# Mutating a minibinder against a DUF669 protein

The target is a DUF669 domain-containing protein from a marine sediment metagenome: MPFIDMGKEFGNVKEVPLAPEAEYDLRVTDVEEPPGKSYVQATIEITGTDFKNFNHFVNLPNKEKDDRTDEEKSREPGTTAFNKMIFVKRFLVLFGIPFEKNGFNPKDFLGATARAGLTQSVSQNGMRNNNISLPPLPEEG

The starting design is a 67-residue minibinder: MPLSRREIEERKEAIRLPMYLLFKKKKGMTQDEFLQMLFGNGPDDDDDDDVEKYFKKFFKVLRSLLQ

Co-folded model of the target and the binder:
Amino acid sequence: MPFIDMGKEFGNVKEVPLAPEAEYDLRVTDVEEPPGKSYVQATIEITGTDFKNFNHFVNLPNKEKDDRTDEEKSREPGTTAFNKMIFVKRFLVLFGIPFEKNGFNPKDFLGATARAGLTQSVSQNGMRNNNISLPPLPEEG
Amino acid sequence: MPLSRREIEERKEAIRLPMYLLFKKKKGMTQDEFLQMLFGNGPDDDDDDDVEKYFKKFFKVLRSLLQ
């Protein structure tokens, strides 16, 4: 029977582990706004460790799919949009990124730092990732 | 007639509470952790008006967590 030779390193191949759940110093090393997406993608370095950088996605309300009338919009954001705004603010506050009443500039993410907890969780699409534990905003606490 | 955006959001919101209770029961998840999973983690480019697809995503995530 034919043996399949994968080479001498096959027995030592291992999955690269996620960062254990703990608090870390974090730095944003890259930022992109992928065309046609409703998020900003930040690359996060786990400072002072050998763990791989990971991506954090700052989900935005999708204004292009918001077909509500101007009158409906003036009453209140929908539950989805409201919760996305909360988590956007949590990220900005945690990393000390400046913002105005109506928004922010993603370029201001670069080089921003924070100390935060990381978790290991399954995203909505079933992938295991490190995630930043985004603390509640101080004004709501 | 197609559902309005408001009707879609209402149906999605009606799904979220039972799903939160299931994740709490099966994995001990807090409400804040559940909301962060929905809105604060991973890419969520979910512009989908398909409420059934939205519902099915929760079971994919739950199945993965229970393995």

The site combines a helical face (target Thr80, Asn83, Lys84, Phe87 and Arg90), a strand carrying His56, Phe57 and Asn59, and a patch around Val122 and Gln124. The binder meets it with three helices and an acidic loop.

All structures and binding outcomes here are computed, and none is measured. Each design is compared with the template, the best design so far.

## Val61Leu

What does a longer side chain do in helix 3? Computed binding stays about level, so the template stands. Binder Val61 rests against target Val122 and Gln124, while leucine finds no lasting partner.

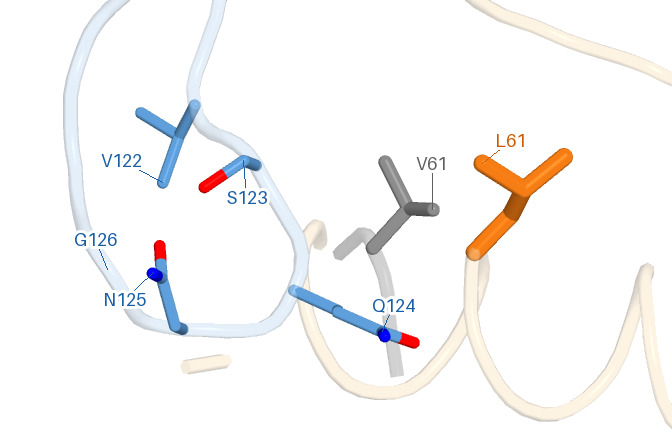
Val61Leu near target Val122 and Gln124, with the old side chain gray, the new one orange and target residues blue. The close-ups each come from a single predicted structure, whose polar contacts are dashed; the text follows the consensus of the predictions, so the two can differ.

## Asp32Ala, Leu38Ala and Asp47Pro

What about two alanines in helix 2 and a loop proline? Computed binding drops sharply, and the binder cannot be placed reliably. Binder Ala32 cannot keep aspartate's salt bridge to target Arg90, though trimming binder Leu38 or stiffening the loop could also contribute.

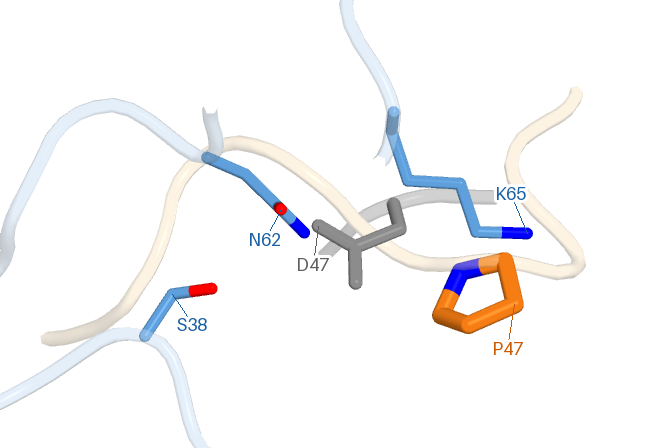
Asp47Pro, overlaid on the template's pose, near target Asn62 and Lys65.

## Glu9Arg, Glu13Leu and Leu35Lys

How does a more positive binder fare? These mutations are expected to hurt badly, leaving its position uncertain. In the template, binder Glu9 and Glu13 hydrogen-bond to target Thr80 and Thr79, and binder Leu35 lies against target Phe87. Losing those carboxylates or putting a charge into a hydrophobic contact could each be costly.

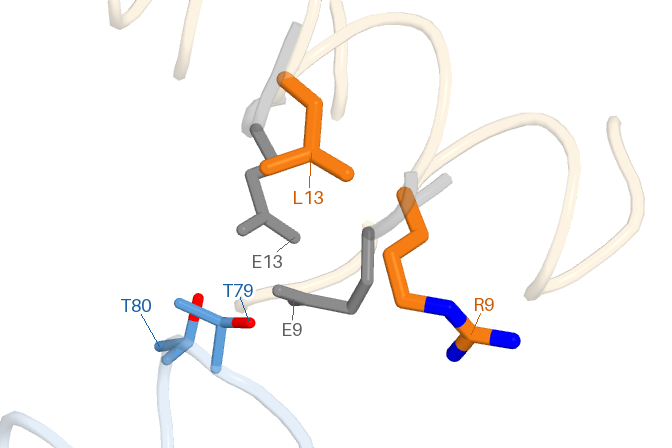
Glu9Arg and Glu13Leu, overlaid on the template's pose, beside target Thr79 and Thr80.

## Val61Met

How does flexible methionine compare with valine? Predicted binding is essentially unchanged, and valine stays. Like leucine, methionine fails to settle against target Val122 and Gln124, suggesting that length alone offers little here.

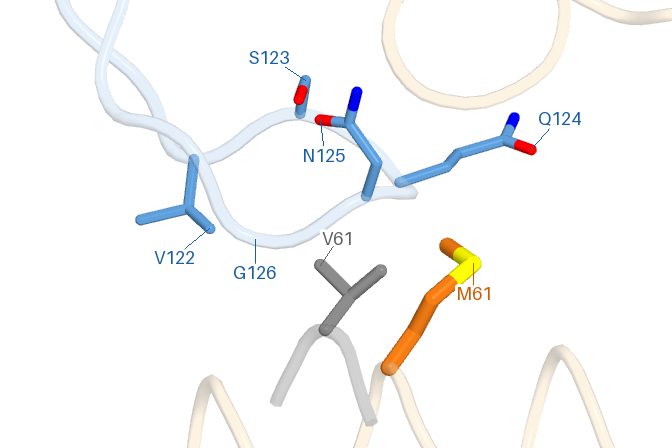
Val61Met beside target Val122, Ser123 and Gln124.

## Asn41Asp

What does a negative charge do at the end of helix 2? It is computed to be neutral and is not kept. Binder Asn41 touches target Asn131, whereas aspartate hydrogen-bonds to it and to target His56, Phe57 and Asn59. Binder Leu38 and Phe39 lose backbone hydrogen bonds, perhaps cancelling the gain.

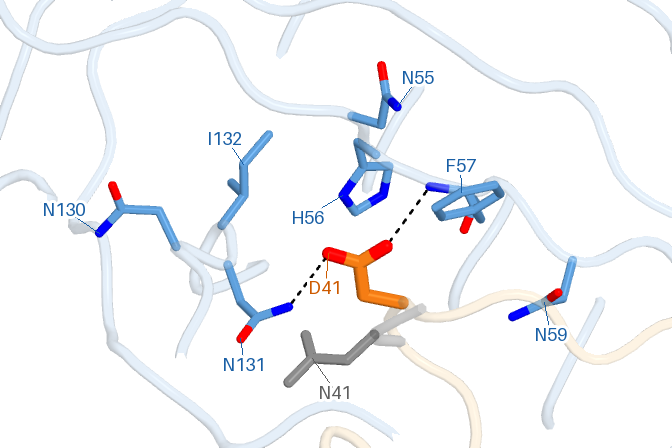
Asn41Asp among target His56, Phe57, Asn59 and Asn131.

## Leu35Ile and Phe39Gln

What follows from changing two hydrophobic residues in helix 2? Computed binding goes down, with no dependable bound structure. Binder Phe39 normally nestles among target Thr80, Asn83, Lys84 and Phe87, and binder Leu35 also meets Phe87. Polar glutamine probably replaces the ring poorly, though this pair does not isolate it.

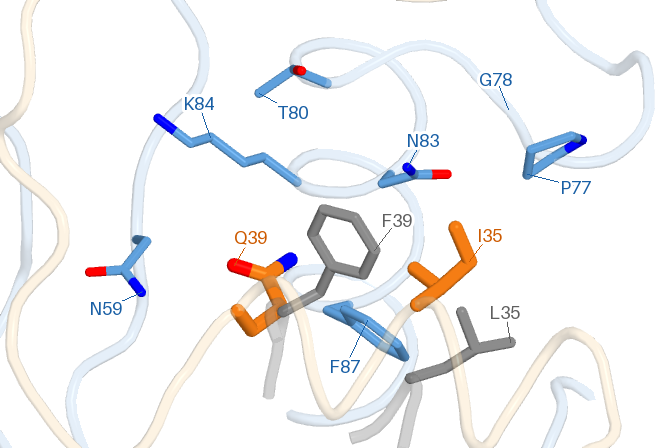
Leu35Ile and Phe39Gln near target Asn83, Lys84 and Phe87.

## Arg5Tyr, Asp48Glu and Ser64Gly

What about one mutation each in helix 1, the loop and helix 3? Computed binding goes up, and this becomes the template. Binder Arg5 contacts target Lys65 and Asp67, while tyrosine lies against target Asp66 and Arg68. Binder Glu48 makes no persistent contact, and Gly64 gives up most of serine's contact with target Val122. The ring's broad packing surface is a plausible cause, but the three share the credit.

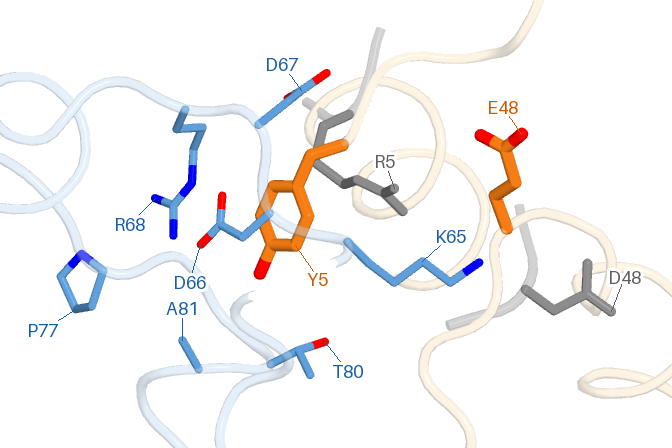
Arg5Tyr and Asp48Glu with target Lys65, Asp66, Asp67 and Arg68.

## Phe39Asp

What if an acid replaces this helix 2 ring? The mutation is computed to be strongly unfavorable, and no trustworthy placement emerges. Short, charged aspartate presumably cannot cover the surface around target Phe87 as phenylalanine does, and is costly to shield from water.

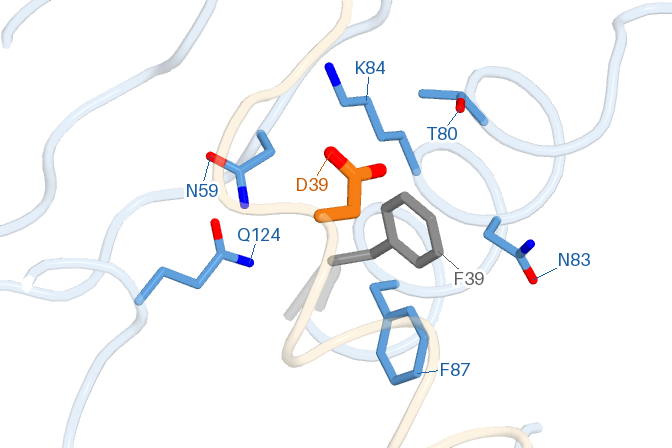
Phe39Asp, overlaid on the template's pose, among target Thr80, Asn83, Lys84 and Phe87.

## Leu35Ile and Gly42Asp

How does Leu35Ile fare alongside a loop aspartate? Computed binding hardly moves, so neither is kept. Binder Ile35 still meets target Phe87 and adds Asn83. Binder Asp42 retains glycine's backbone bond to target Asn59 and reaches Ser123 and Gln124, while some contacts elsewhere disappear. Isoleucine's apparent tolerance points to Phe39Gln as the earlier problem.

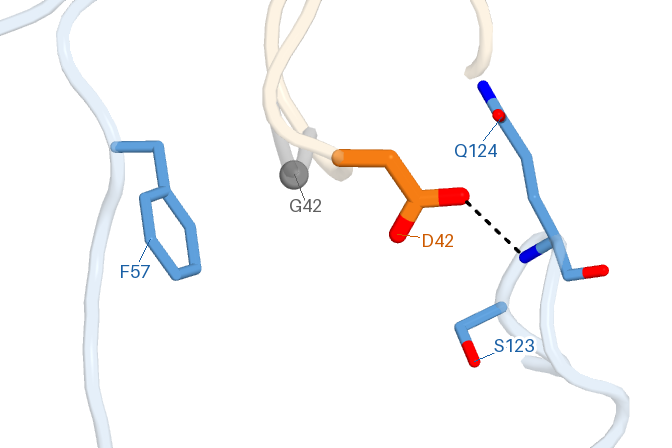
Gly42Asp beside target Phe57, Ser123 and Gln124.

## Arg6Gln

What does removing a charge early in helix 1 do? It is expected to hurt. Binder Arg6 only grazes target Glu72, and glutamine has no regular partner, so direct contacts explain little. Longer-range electrostatic attraction may be lost.

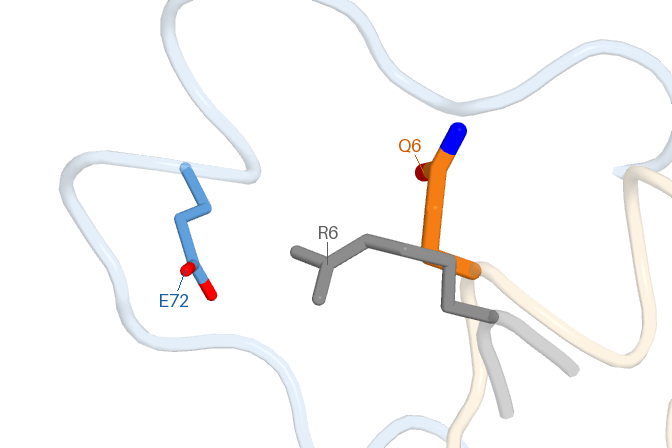
Arg6Gln near target Glu72.

## Glu9Arg, Glu13Pro and Gly42Gln

What if two helix 1 glutamates change along with the loop glycine? Computed binding falls steeply, leaving the arrangement unclear. Binder Glu9 had hydrogen-bonded to target Thr80, and binder Glu13 had touched target Thr79. Charge reversal and a helix-disrupting proline are both suspects, and the glutamine's effect cannot be separated.

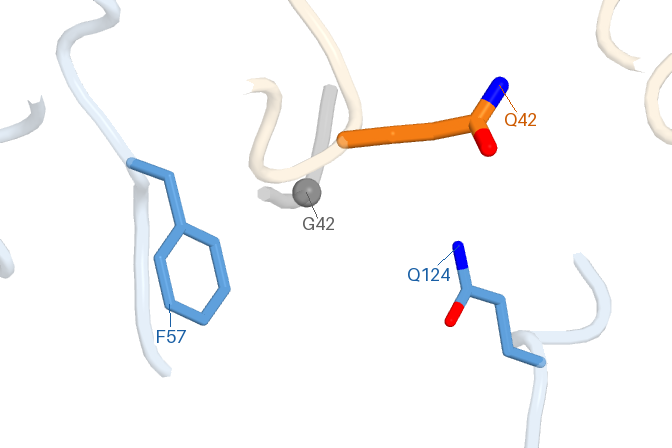
Gly42Gln near target Phe57 and Gln124.

## Gln36Leu, Gly40Leu and Val61Thr

How do two leucines in helix 2 and a threonine in helix 3 fare? They are computed to be very unfavorable, with no reliable docking position. Leucine's side chain cannot reproduce binder Gln36's hydrogen bonds to the backbone of target Ile132 and Leu134. Bulk at binder position 40 or polarity at 61 may add to the cost.

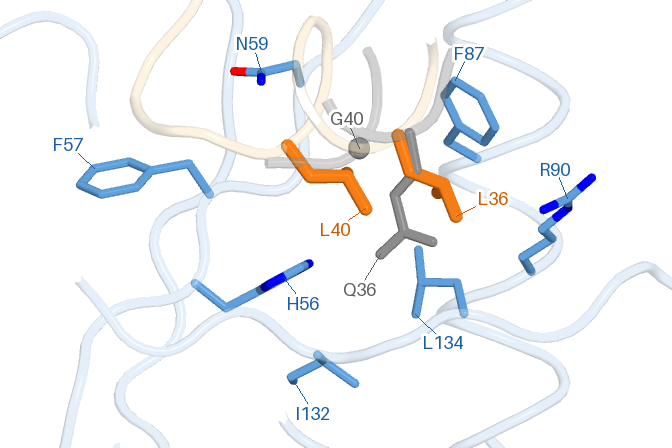
Gln36Leu and Gly40Leu near target His56, Phe87, Ile132 and Leu134.

## Glu13Tyr, Leu38Asn and Asp47Gln

What do a helix 1 tyrosine and two new amides bring? Computed binding declines. Binder residue 13 leaves target Thr79 for Arg75 and Glu76, while neither amide holds a contact. The binder shifts and its Phe39 loses a backbone bond to target Asn59, so the new contacts may come at the central interface's expense.

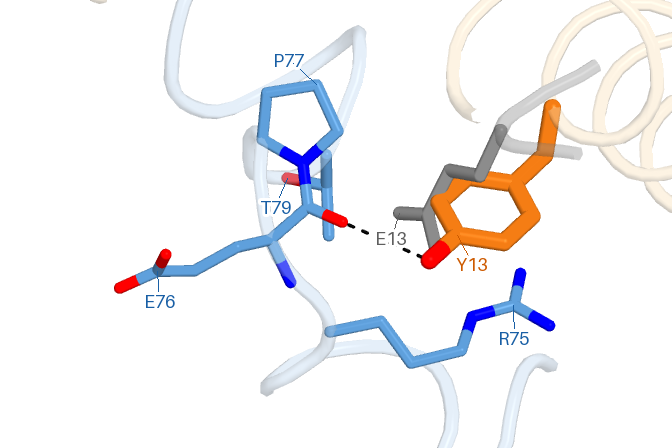
Glu13Tyr beside target Arg75, Glu76 and Thr79.

## Arg16Lys and Asp32Leu

What about swapping a base in helix 1 and removing an acid in helix 2? The pair is expected to hurt greatly, and the complex becomes uncertain. Leucine cannot form a salt bridge with target Arg90, and lysine may miss binder Arg16's hydrogen bond to target Thr80.

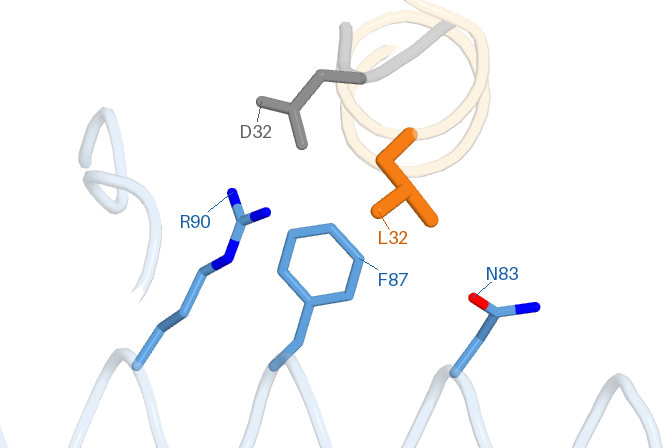
Asp32Leu, overlaid on the template's pose, near target Phe87 and Arg90.

## Asp32Trp

What does tryptophan alone do there? Computed binding plunges, with no convincing bound structure. Aromatic rings can stack against arginine, but that apparently does not replace the salt bridge to target Arg90. Its bulk may also interfere.

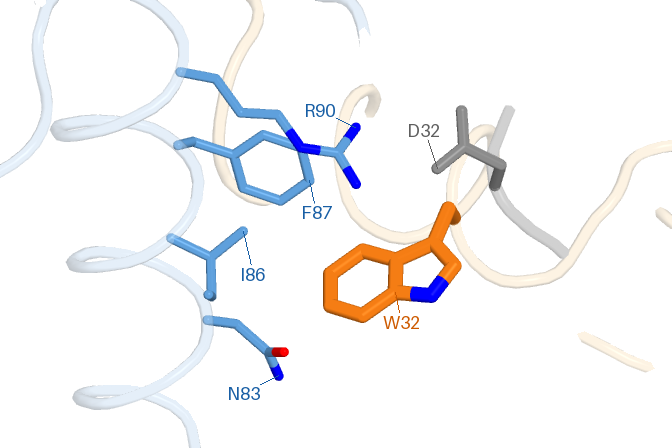
Asp32Trp near target Ile86, Phe87 and Arg90.

## Met37Asp, Phe39Asn and Gly40Phe

What if helix 2 gains an acid and its ring moves one position along? The combination is computed to be unfavorable. Binder Phe40 reaches target His56, Asn131 and Leu134, but binder Asn39 loses target Thr80, Asn83 and Lys84, keeping Phe87 and Asn59. Binder residue 37 remains unengaged. The relocated ring seems not to make up for the original.

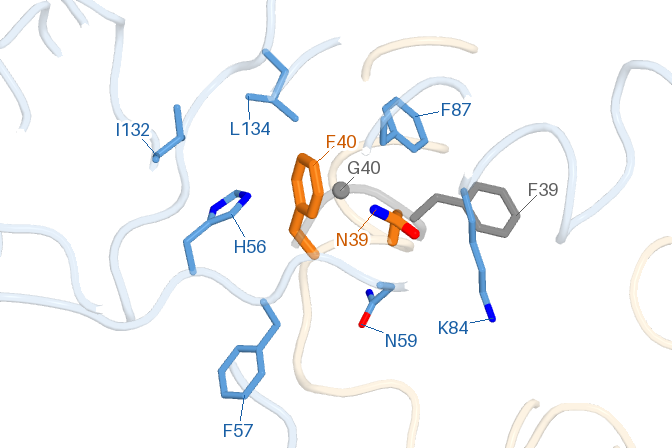
Phe39Asn and Gly40Phe among target His56, Asn59, Phe87 and Leu134.

## Gly42Val

What does a small hydrophobic side chain do in the loop? Predicted binding stays about the same, and the template remains. Valine preserves the backbone bond to target Asn59 and touches Gln124. Binder Arg6 and Asp45 gain salt bridges to target Glu76 and Lys37, without clear benefit.

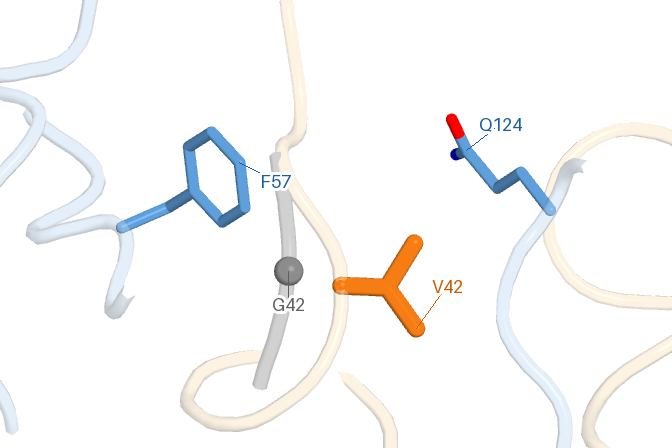
Gly42Val beside target Phe57 and Gln124.

## Gly42Ile and Lys60Val

How about isoleucine there, with a valine in helix 3? The pair is expected to help and joins the template. Both side chains make new contact with target Gln124, the bond to target Asn59 persists, and binder Asp45 pairs with target Lys37. Nonpolar packing around the glutamine may be responsible, although Gly42Val makes similar loop contacts without a gain, and neither mutation is tested alone.

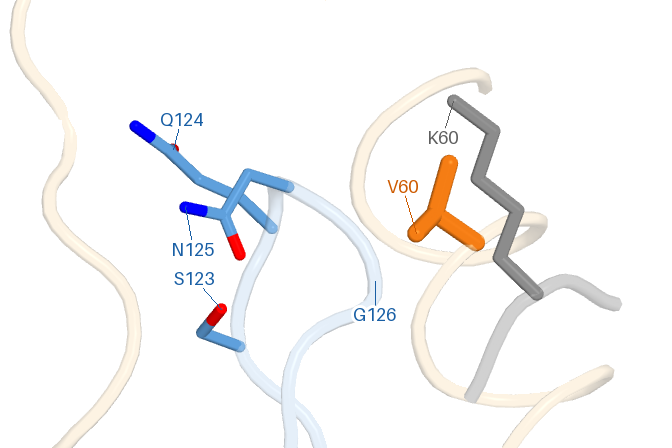
Lys60Val near target Gln124 and Asn125.

## Val61Ile

What does one extra carbon do at this helix 3 position? Computed binding rises, and the mutation is kept. The template's Val61 only brushes target Val122, Ser123 and Gln124, while isoleucine sits against them. Binder Gly40 and Pro43 gain backbone bonds to target His56 and Gln124, though binder Val60 loses its contact. Isoleucine may fit by adding reach while keeping valine's branching near the backbone. Leucine and methionine lack that branching, but were also tested on an earlier template.

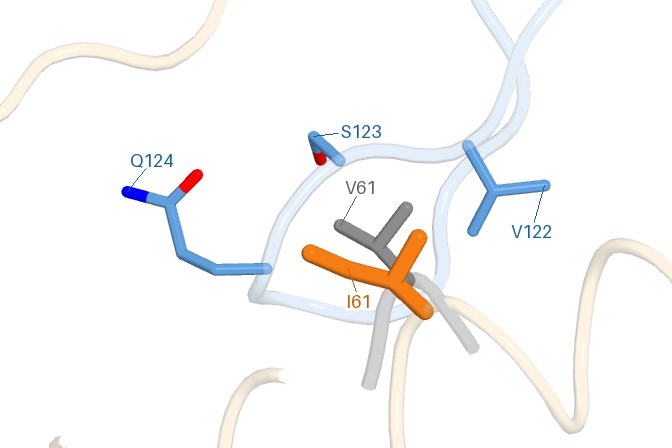
Val61Ile beside target Val122, Ser123 and Gln124.

## The final design

The best design carries Arg5Tyr, Gly42Ile, Asp48Glu, Lys60Val, Val61Ile and Ser64Gly. Its computed binding is far above the starting design's, and its interface is predicted with confidence.

Its sequence is: MPLSYREIEERKEAIRLPMYLLFKKKKGMTQDEFLQMLFGNIPDDDDEDDVEKYFKKFFVILRGLLQ

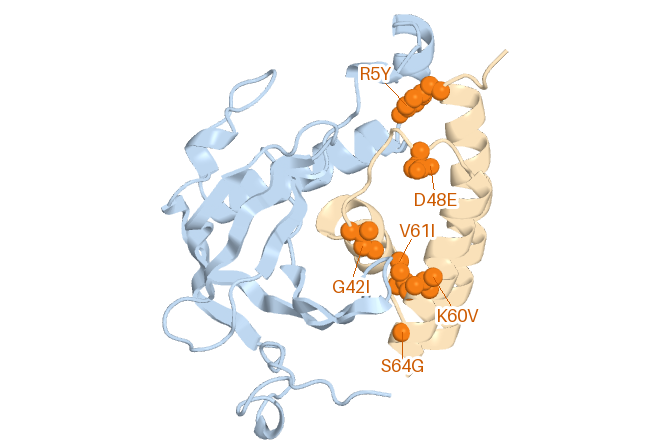
The final complex, with the target pale blue, the binder pale orange and side chains that differ from the start as orange spheres.

## What this target wants from a binder

The predictions most clearly favor phenylalanine at binder position 39, against the surface around target Phe87, and aspartate at binder position 32, opposite target Arg90. Every design replacing either has lower computed binding.

They also appear to favor a hydrophobic residue at binder position 35, hydrogen-bonding Gln36, and binder Glu9 and Arg16 facing target Thr80, though that evidence comes from combined mutations. Binder Arg6 is preferred over glutamine. Binder Asp44 and Asp45, never mutated, pair with target Lys84 and Lys37.

The predicted gains lie around this core. Isoleucine suits binder position 61, facing target Val122 to Gln124. Binder Ile42 and Val60 are favored as a pair, and Tyr5 together with Glu48 and Gly64.

The predictions argue against polar replacements at binder position 39, nonpolar ones at 32, and combinations that reverse the charge at 9 or put bulk at 40.